# Fitting a minibinder to a DUF695 protein

The surface that this binder covered had two textures. On one side lay strands and a loop bearing tyrosines and exposed backbone groups. Beside them ran a long helix, where leucines were interspersed with charged side chains. This surface belonged to our target, a DUF695 domain-containing protein from a Chloroflexota bacterium.

Target sequence: MSTWFGISTEFTLKPDYDPAALTAAIAAYNDATTPTAARLVDAETLRVETEGEMGCDTPDRLRAGLADLVERFGDGQPVKVHVISEYDYEGRSYSYWLGPKAAVLVALAQELAWRQETLAAAYNQQIGLLVDTADDAFCATEGW

The starting minibinder, of 64 residues: PPPRINLSPEQADLLWETAASAEHTVEDWDLSPEDRAAIKRIIRKLLRVLREAGVNVDGFKAAN

The two are predicted to dock like this:
Amino acid sequence: MSTWFGISTEFTLKPDYDPAALTAAIAAYNDATTPTAARLVDAETLRVETEGEMGCDTPDRLRAGLADLVERFGDGQPVKVHVISEYDYEGRSYSYWLGPKAAVLVALAQELAWRQETLAAAYNQQIGLLVDTADDAFCATEGW
Amino acid sequence: PPPRINLSPEQADLLWETAASAEHTVEDWDLSPEDRAAIKRIIRKLLRVLREAGVNVDGFKAAN
């Protein structure tokens, strides 16, 4: 059983990472998912990028393993991840965020504020609904 | 019935992307049941706007 799936992101590595630990983590990630999915762009940047037919369990491994790589080796900034899935959301591509919860919540709040400004500028009387939704989204957890 | 919300295709895409981003972003978080319910309520507000605009949102977990 196979499925078409793609995942793509690039993030900055923390400045004091252990190179041997990262090399091992990249190899383990690629062995558990797809060949060459994760690779160094340079000493400061890790890219995770793969797309194609894969086993039905592989998409979950790609996503969970990526979250682990970002947690262990990321610089603490939020990381936006792009996904292509043949059946998710009527086959539409989508994005999501990884990183420490506080940083991700800031990124989500900024994204919502930008969209509200865009909608207001582009002729939208529903700005009040978007603001209420944004406030609820970013006040739902401790630390807002 | 209440009036439908008019959204351009661009506005609908922006709301859809926001709902999808939020739902997938918090999917793996270790949240208390209270916090998870609150976040789901917020996503449902976005989906309500989309549904009122005629967008199919049945693919979202929060819509069920």
């Amino acid at each position: 059983m196979s499925t078409w799936f793609g995942i793509s992101t690039e993030f900055t590595l923390k400045p004091d990472y252990d190179p041997a630990a990262l090399t091992a983590a990249i190899a383990a990630y690629n062995d558990a998912t797809t060949p060459t999915a994760a690779r160094l762009v340079d000493a400061e940047t890790l890219r995770v990028e793969t797309e194609g037919e894969m086993g039905c369990d592989t998409p979950d491994r790609l996503r969970a393993g990526l979250a682990d790589l970002v947690e262990r080796f990321g610089d603490g900034q939020p990381v936006k991840v792009h996904v292509i899935s043949e059946y998710d959301y009527e086959g539409r591509s989508y994005s999501y965020w990884l990183g420490p919860k506080a940083a991700v919540l800031v990124a989500l709040a900024q994204e919502l504020a930008w969209r509200q400004e865009t909608l207001a500028a582009a002729y939208n009387q529903q700005i009040g609904l978007l603001v209420d939704t944004a406030d609820d989204a970013f006040c739902a957890t401790e630390g807002w | 019935p209440p009036p439908r919300i008019n959204l351009s295709p661009e506005q609908a895409d922006l709301l859809w992307e926001t709902a999808a981003s939020a739902e997938h972003t918090v999917e793996d978080w270790d949240l208390s049941p209270e916090d998870r319910a609150a976040i789901k309520r917020i996503i449902r507000k976005l989906l309500r706007v989309l549904r009122e605009a005629g967008v199919n949102v049945d693919g979202f977990k929060a819509a069920n």

All the structures and binding effects described here were predicted by computation, and none was measured. At each step, a script made substitutions in the reference, meaning the best design up to that point. Substitutions always refer to the binder.

## 1. I5T+I39V

We began with binder I5, a loop residue resting against target Q126, and I39, which sat in helix 2 without a steady partner. The variant scored below the reference and could not be placed reliably on the target. Threonine may have offered too little nonpolar surface at position 5, although I39V could also have contributed.

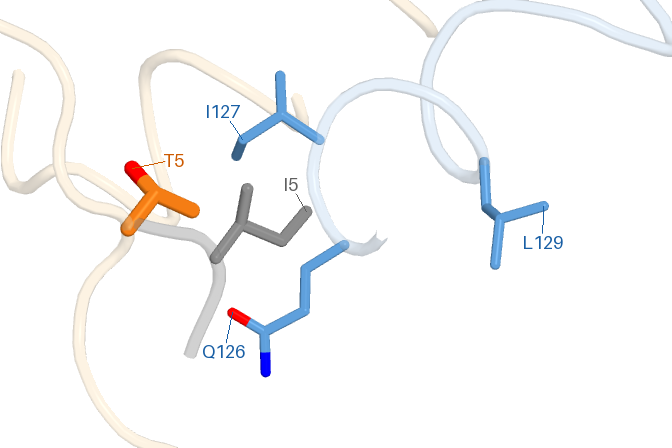
Binder substitution I5T is shown with target Q126, I127 and L129, with the old side chain gray, the new one orange and target residues blue. Throughout, dashed lines are the polar contacts of just the one model drawn; some don't hold up in repeat predictions, and the text doesn't count them.

## 2. T25I+W29A

In binder helix 1, T25 lay against target W97 and hydrogen-bonded to its backbone, while loop residue W29 covered target K101, V104 and L105. Predicted affinity fell, and no dependable pose emerged. Isoleucine lacks a hydroxyl and alanine cannot fill the space of an indole ring, so either loss was a plausible cause.

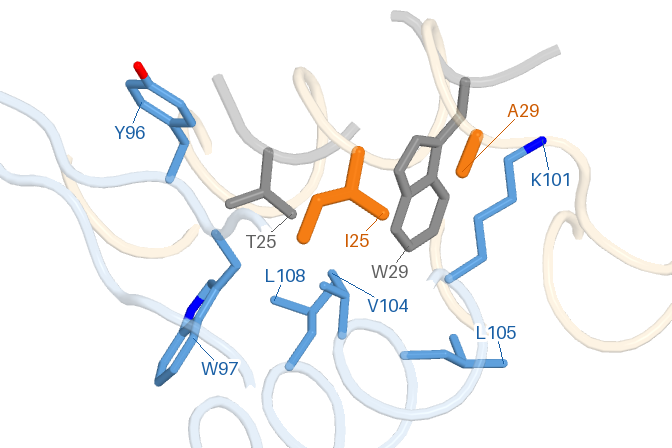
T25I+W29A is shown with target W97, K101, V104 and L105.

## 3. L15M+L31F

Binder L15, in helix 1, nestled against target L119 and L130, whereas loop residue L31 had no regular contact. This pair was predicted to be harmful, and the binder's position became uncertain. Both replacements were still hydrophobic, which suggested that shape mattered too.

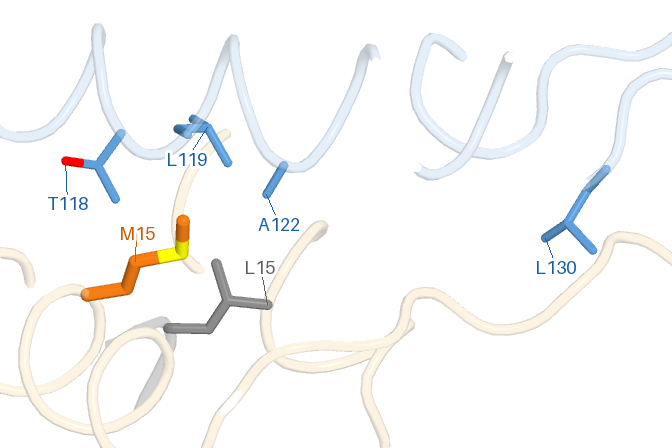
L15M appears with target T118, L119, A122 and L130.

## 4. Q11V+D13E+E27D

Along binder helix 1, Q11 touched target L119, while D13 and E27 formed salt bridges with target R92 and R63, respectively. The modelled interface deteriorated, leaving no trustworthy arrangement to inspect. The acids kept their charge but changed their reach, and valine is a poorer helix former than glutamine. Any of these might have mattered.

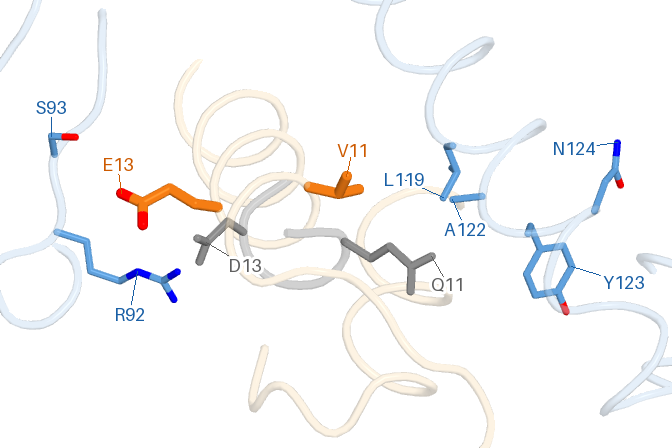
Q11V+D13E is drawn with target R92, L119 and A122.

## 5. A20N+W29A

Binder A20, in helix 1, sat against target Y89, and W29 covered the patch of target K101, V104 and L105. The variant was predicted to bind more weakly, and its placement was unresolved. Removing the ring had now accompanied two setbacks, though a polar asparagine beside target Y89 could have carried its own cost.

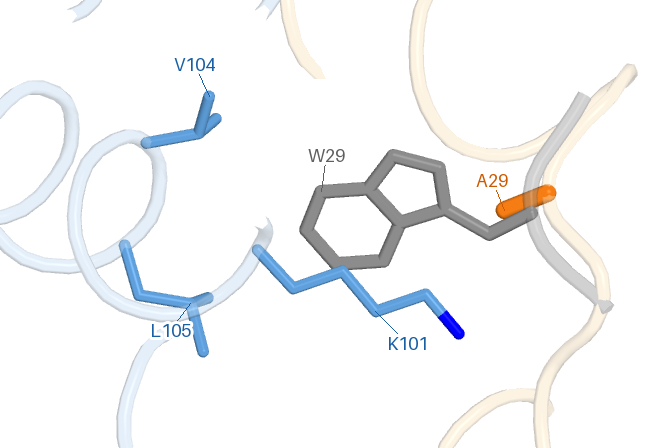
W29A, laid onto the earlier design's pose, is shown with target K101, V104 and L105.

## 6. S21N+N56G

Binder S21, in helix 1, lightly brushed target S95, Y96 and W97 on the strand and L108 and E111 on the helix. Loop residue N56 grazed target E90. The result scored below the reference, without a convincing pose. Perhaps asparagine crowded the space between strand and helix, or glycine loosened the binder's loop.

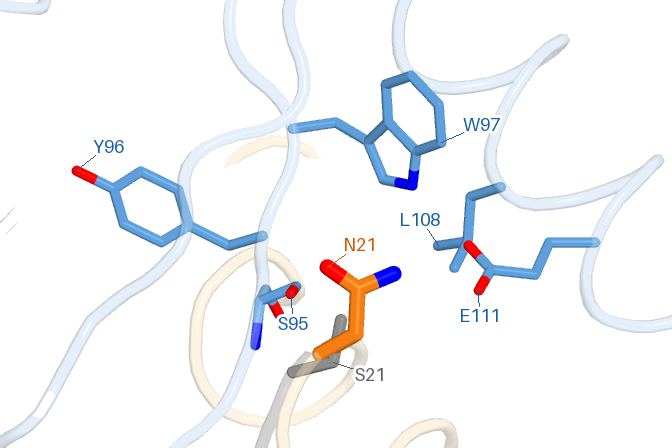
S21N is shown among target S95, Y96, W97, L108 and E111.

## 7. L14I+E27A+L46F

In binder helix 1, L14 leaned on target W114, R115 and T118, and E27 paired with target R63. In helix 2, L46 just reached target L130. Together the substitutions were predicted to be harmless but brought no gain, so the starting design remained the reference.

The pose shifted. I14 retained only target R115, A27 had no salt bridge, and F46 settled against target L112 and Q116. Elsewhere, binder A20 gained target Y94, while binder E23 and F60 lost target Y89. Gains and losses apparently cancelled.

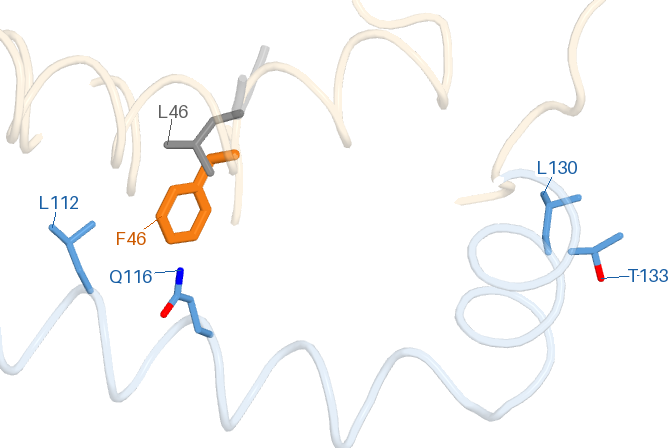
L46F appears with target L112, Q116, L130 and T133.

## 8. H24N+V49I

Binder H24, in helix 1, lay among target Y89, Y94 and Y96 and hydrogen-bonded to Y89. In helix 2, V49 skimmed target L129. Predicted affinity rose, and this variant became the reference.

N24 preserved the hydrogen bond and stayed against target Y89 and Y94, while its backbone gained a hydrogen bond to target R63. I49 had no consistent partner. A compact amide may have suited the tyrosine cluster better, but neither substitution was tested alone.

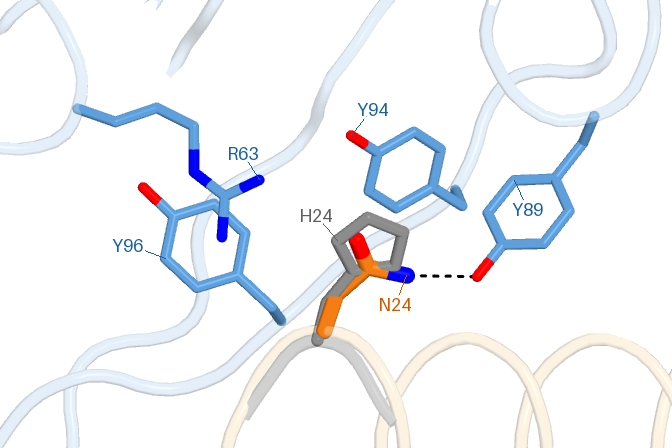
H24N is drawn with target R63, Y89, Y94 and Y96.

## 9. E17D+A22M

Both positions lay in binder helix 1, where E17 formed a salt bridge with target R115 and A22 made only glancing contact with target L108. The modelled interface improved greatly, and both substitutions were carried forward.

The shorter D17 paired with target R92 instead, and M22 reached target L112. Binder L15 gained target R115, and binder T18 moved from target L112 to E111. Methionine probably covered a hydrophobic patch beyond alanine's reach, though the redirected acid may have shared the credit.

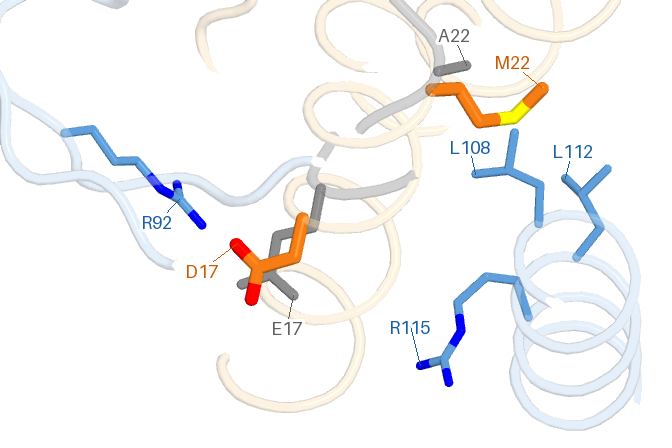
E17D+A22M is shown with target R92, L108, L112 and R115.

## 10. I5L+W29Y+I42V

By now, binder I5 rested on target A122 and Y123, and I42 in helix 2 met target L112. W29 still covered target K101, V104 and L105. The variant was predicted to bind more tightly and took over as the reference.

L5 and V42 kept the same partners. Y29 gave up target L105 but added a hydrogen bond to the backbone of target G99. Meanwhile, binder D17 left target R92 for a salt bridge with target K80 and hydrogen bonds to target S95, and binder N24 lost its bond to target R63. The new polar contacts could have explained the gain, without singling out one substitution.

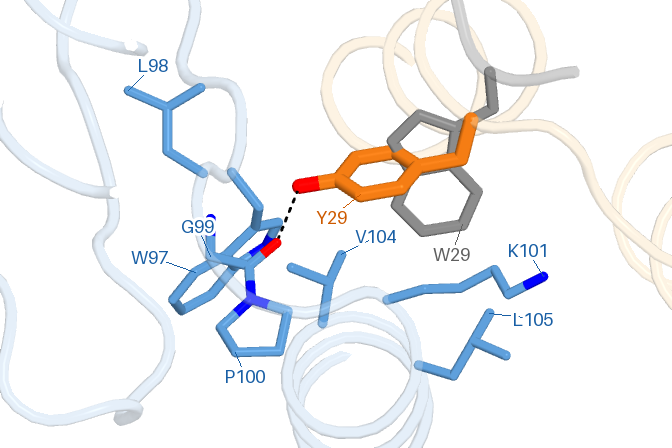
W29Y appears with target G99, K101, V104 and L105.

## 11. Q11Y+A20I+S21Q

In binder helix 1, Q11 touched target T118 and A122, and A20 touched target Y89 and Y94. S21 hydrogen-bonded to target E111 and, backbone to backbone, to target S95. Predicted affinity fell sharply, and the binder found no well-defined position. Every replacement was bulkier, so the helix may have been held away from the target strand.

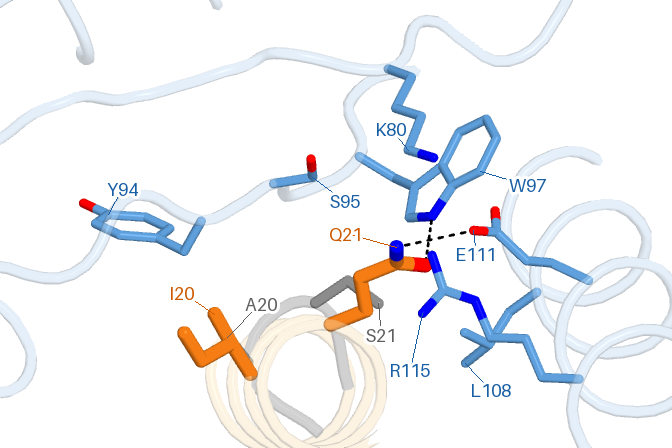
A20I+S21Q is shown with target Y94, S95, W97 and E111.

## 12. L5H+M22L+Y29E

Binder L5 lay against target A122 and Y123, and M22 against target L108 and L112. Y29 engaged target G99, K101 and V104. This combination scored far below the reference, with no reliable geometry. Histidine and glutamate brought polarity to sites of nonpolar packing, a likely penalty, and the effect of branching at position 22 could not be separated out.

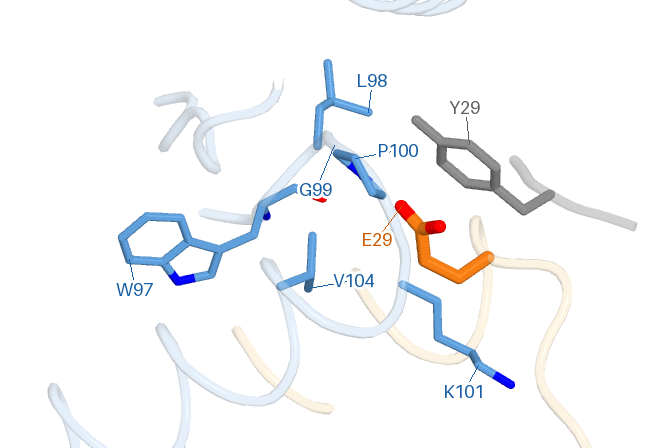
Y29E is drawn with target G99, K101 and V104.

## 13. A12L+I39V

These binder residues were peripheral: A12 in helix 1 grazed target R92, and I39 in helix 2 brushed target L105 and L108. The pair was predicted to be very harmful.

L12 remained marginal, and V39 had no steady partner. Farther away, binder L5 lost target A122, binder S21 lost its bond to target E111, and binder I49 lost a contact it had acquired with target L119. The local contacts did not explain so large a decline.

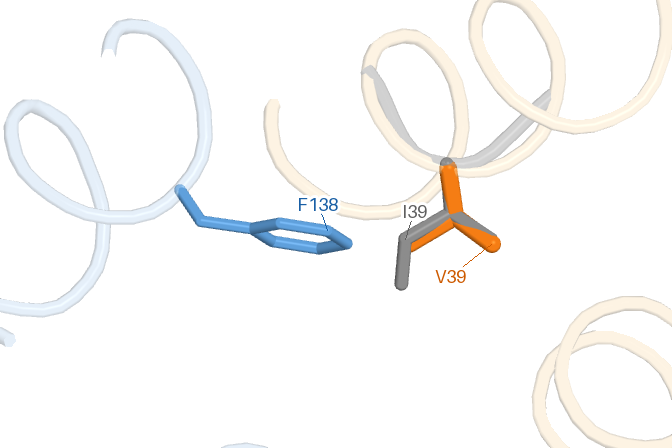
I39V is shown with target F138, with the old binder laid onto the new pose.

## 14. E23R+Y29W

Binder E23, in helix 1, hydrogen-bonded to target Y89, while Y29 bonded to the backbone of target G99 and leaned on target K101 and V104. The modelled interface deteriorated severely.

R23 scarcely reached target Y89. W29 recovered target L105 but lacked the bond to G99, and binder S21 lost its backbone link to target S95. The added packing seemed a poor exchange for those hydrogen bonds. Tryptophan had served in earlier references, so the charge reversal may have contributed substantially.

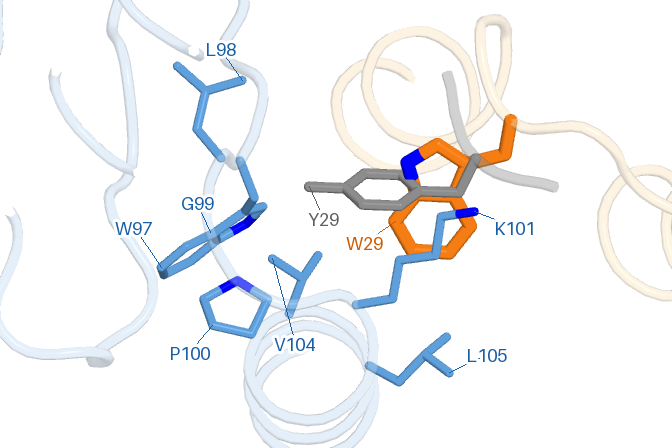
Y29W appears with target G99, K101, V104 and L105.

## 15. L5V+L15T+I49L

Binder L5 contacted target A122 and Y123, L15 contacted target R115 and L119, and I49 also met target L119. The variant was predicted to bind much more weakly.

V5 only skimmed target Q126, T15 hydrogen-bonded to target Y123, and L49 moved onto target Y123 and Q126. Binder N6 lost its backbone bond to target Q126. Shortening the leucines probably undermined the hydrophobic fit along the target helix.

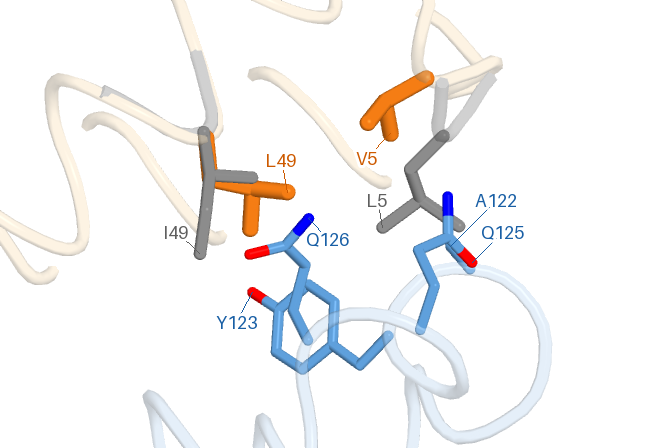
L5V+I49L is shown with target A122, Y123 and Q126, with the old binder laid onto the new pose.

## 16. L5I+T18M+Y29D

In the binder's loops, L5 met target A122 and Y123, and Y29 met target G99, K101 and V104. Between them, T18 in helix 1 rested on target R115. Predicted affinity fell steeply.

In a shifted pose, M18 spread across target E111, L112 and R115, but I5 merely brushed target Q126 and D29 had no stable contact. Binder R4 and N6 lost their bonds to target Q126, and binder D17 lost target K80. More contact in the middle apparently could not compensate for losses at both ends.

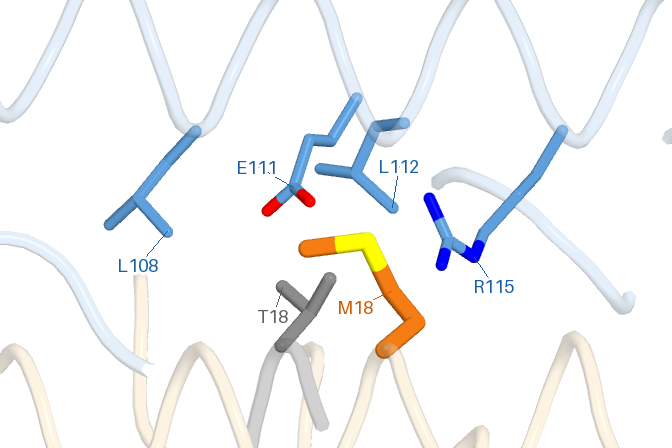
T18M is drawn with target L108, E111, L112 and R115.

## 17. S21W+D35S

Binder S21 hydrogen-bonded to target S95 and E111, while D35 in helix 2 lightly touched target L105. The variant scored far below the reference.

W21 contacted target Y96, W97, A107, L108 and E111, and S35 hydrogen-bonded to target A137, T141 and E142. However, the pose moved, and the binder's N-terminal loop lost its hold on target A122 and Q126. As with asparagine and glutamine, the side chain at position 21 may have been too large for the existing fit.

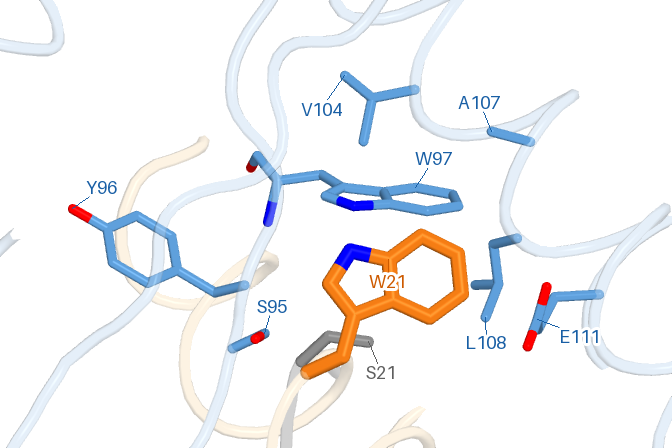
S21W is shown with target Y96, W97, L108 and E111, with the old binder laid onto the new pose.

## What this target wanted from a binder

The best design came from step 10 and scored far above the start, with a confidently predicted interface. It carried I5L+E17D+A22M+H24N+W29Y+I42V+V49I.

Final sequence: PPPRLNLSPEQADLLWDTAASMENTVEDYDLSPEDRAAIKRVIRKLLRILREAGVNVDGFKAAN

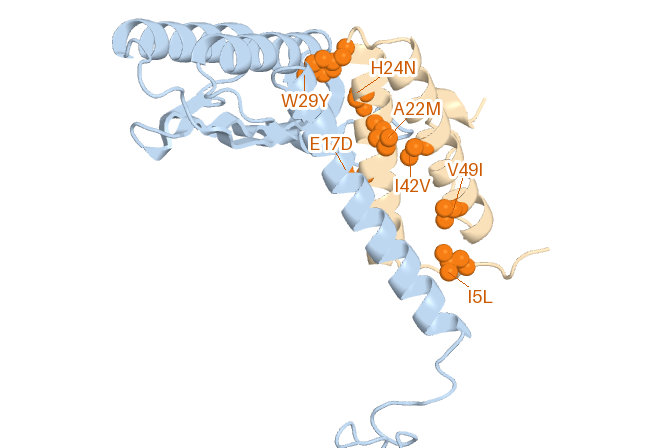
The whole final complex is shown with the target pale blue, the binder pale orange and the side chains that differ from the start as orange spheres.

Because substitutions always came in groups, the preferences at individual positions remained inferences. Along the target helix, the predictions favored hydrophobic side chains: binder M22 against target L108 and L112, binder V42 against target L112, and binder L14, L15 and I49 around target R115 and L119.

Along the strands and their loop, they favored compact residues, mostly polar. Binder D17 joined target K80 and S95, despite lying near the like charge of target E111, and binder S21 linked target S95 and E111. Target Y89 was surrounded by the binder's small A20, aromatic W16 and F60, and hydrogen-bonding E23 and N24. Nearby, binder D13 paired with target R92.

At the ends of the interface, the predictions favored leucine at binder position 5, against target A122 and Y123, and tyrosine at position 29, combining ring packing with a hydrogen bond to target G99. The binder changes they disfavored, in the combinations tried, included enlarging S21, removing the ring at position 29, reversing the charge of E23, trimming I39, and putting shorter or polar side chains at positions 5 and 15.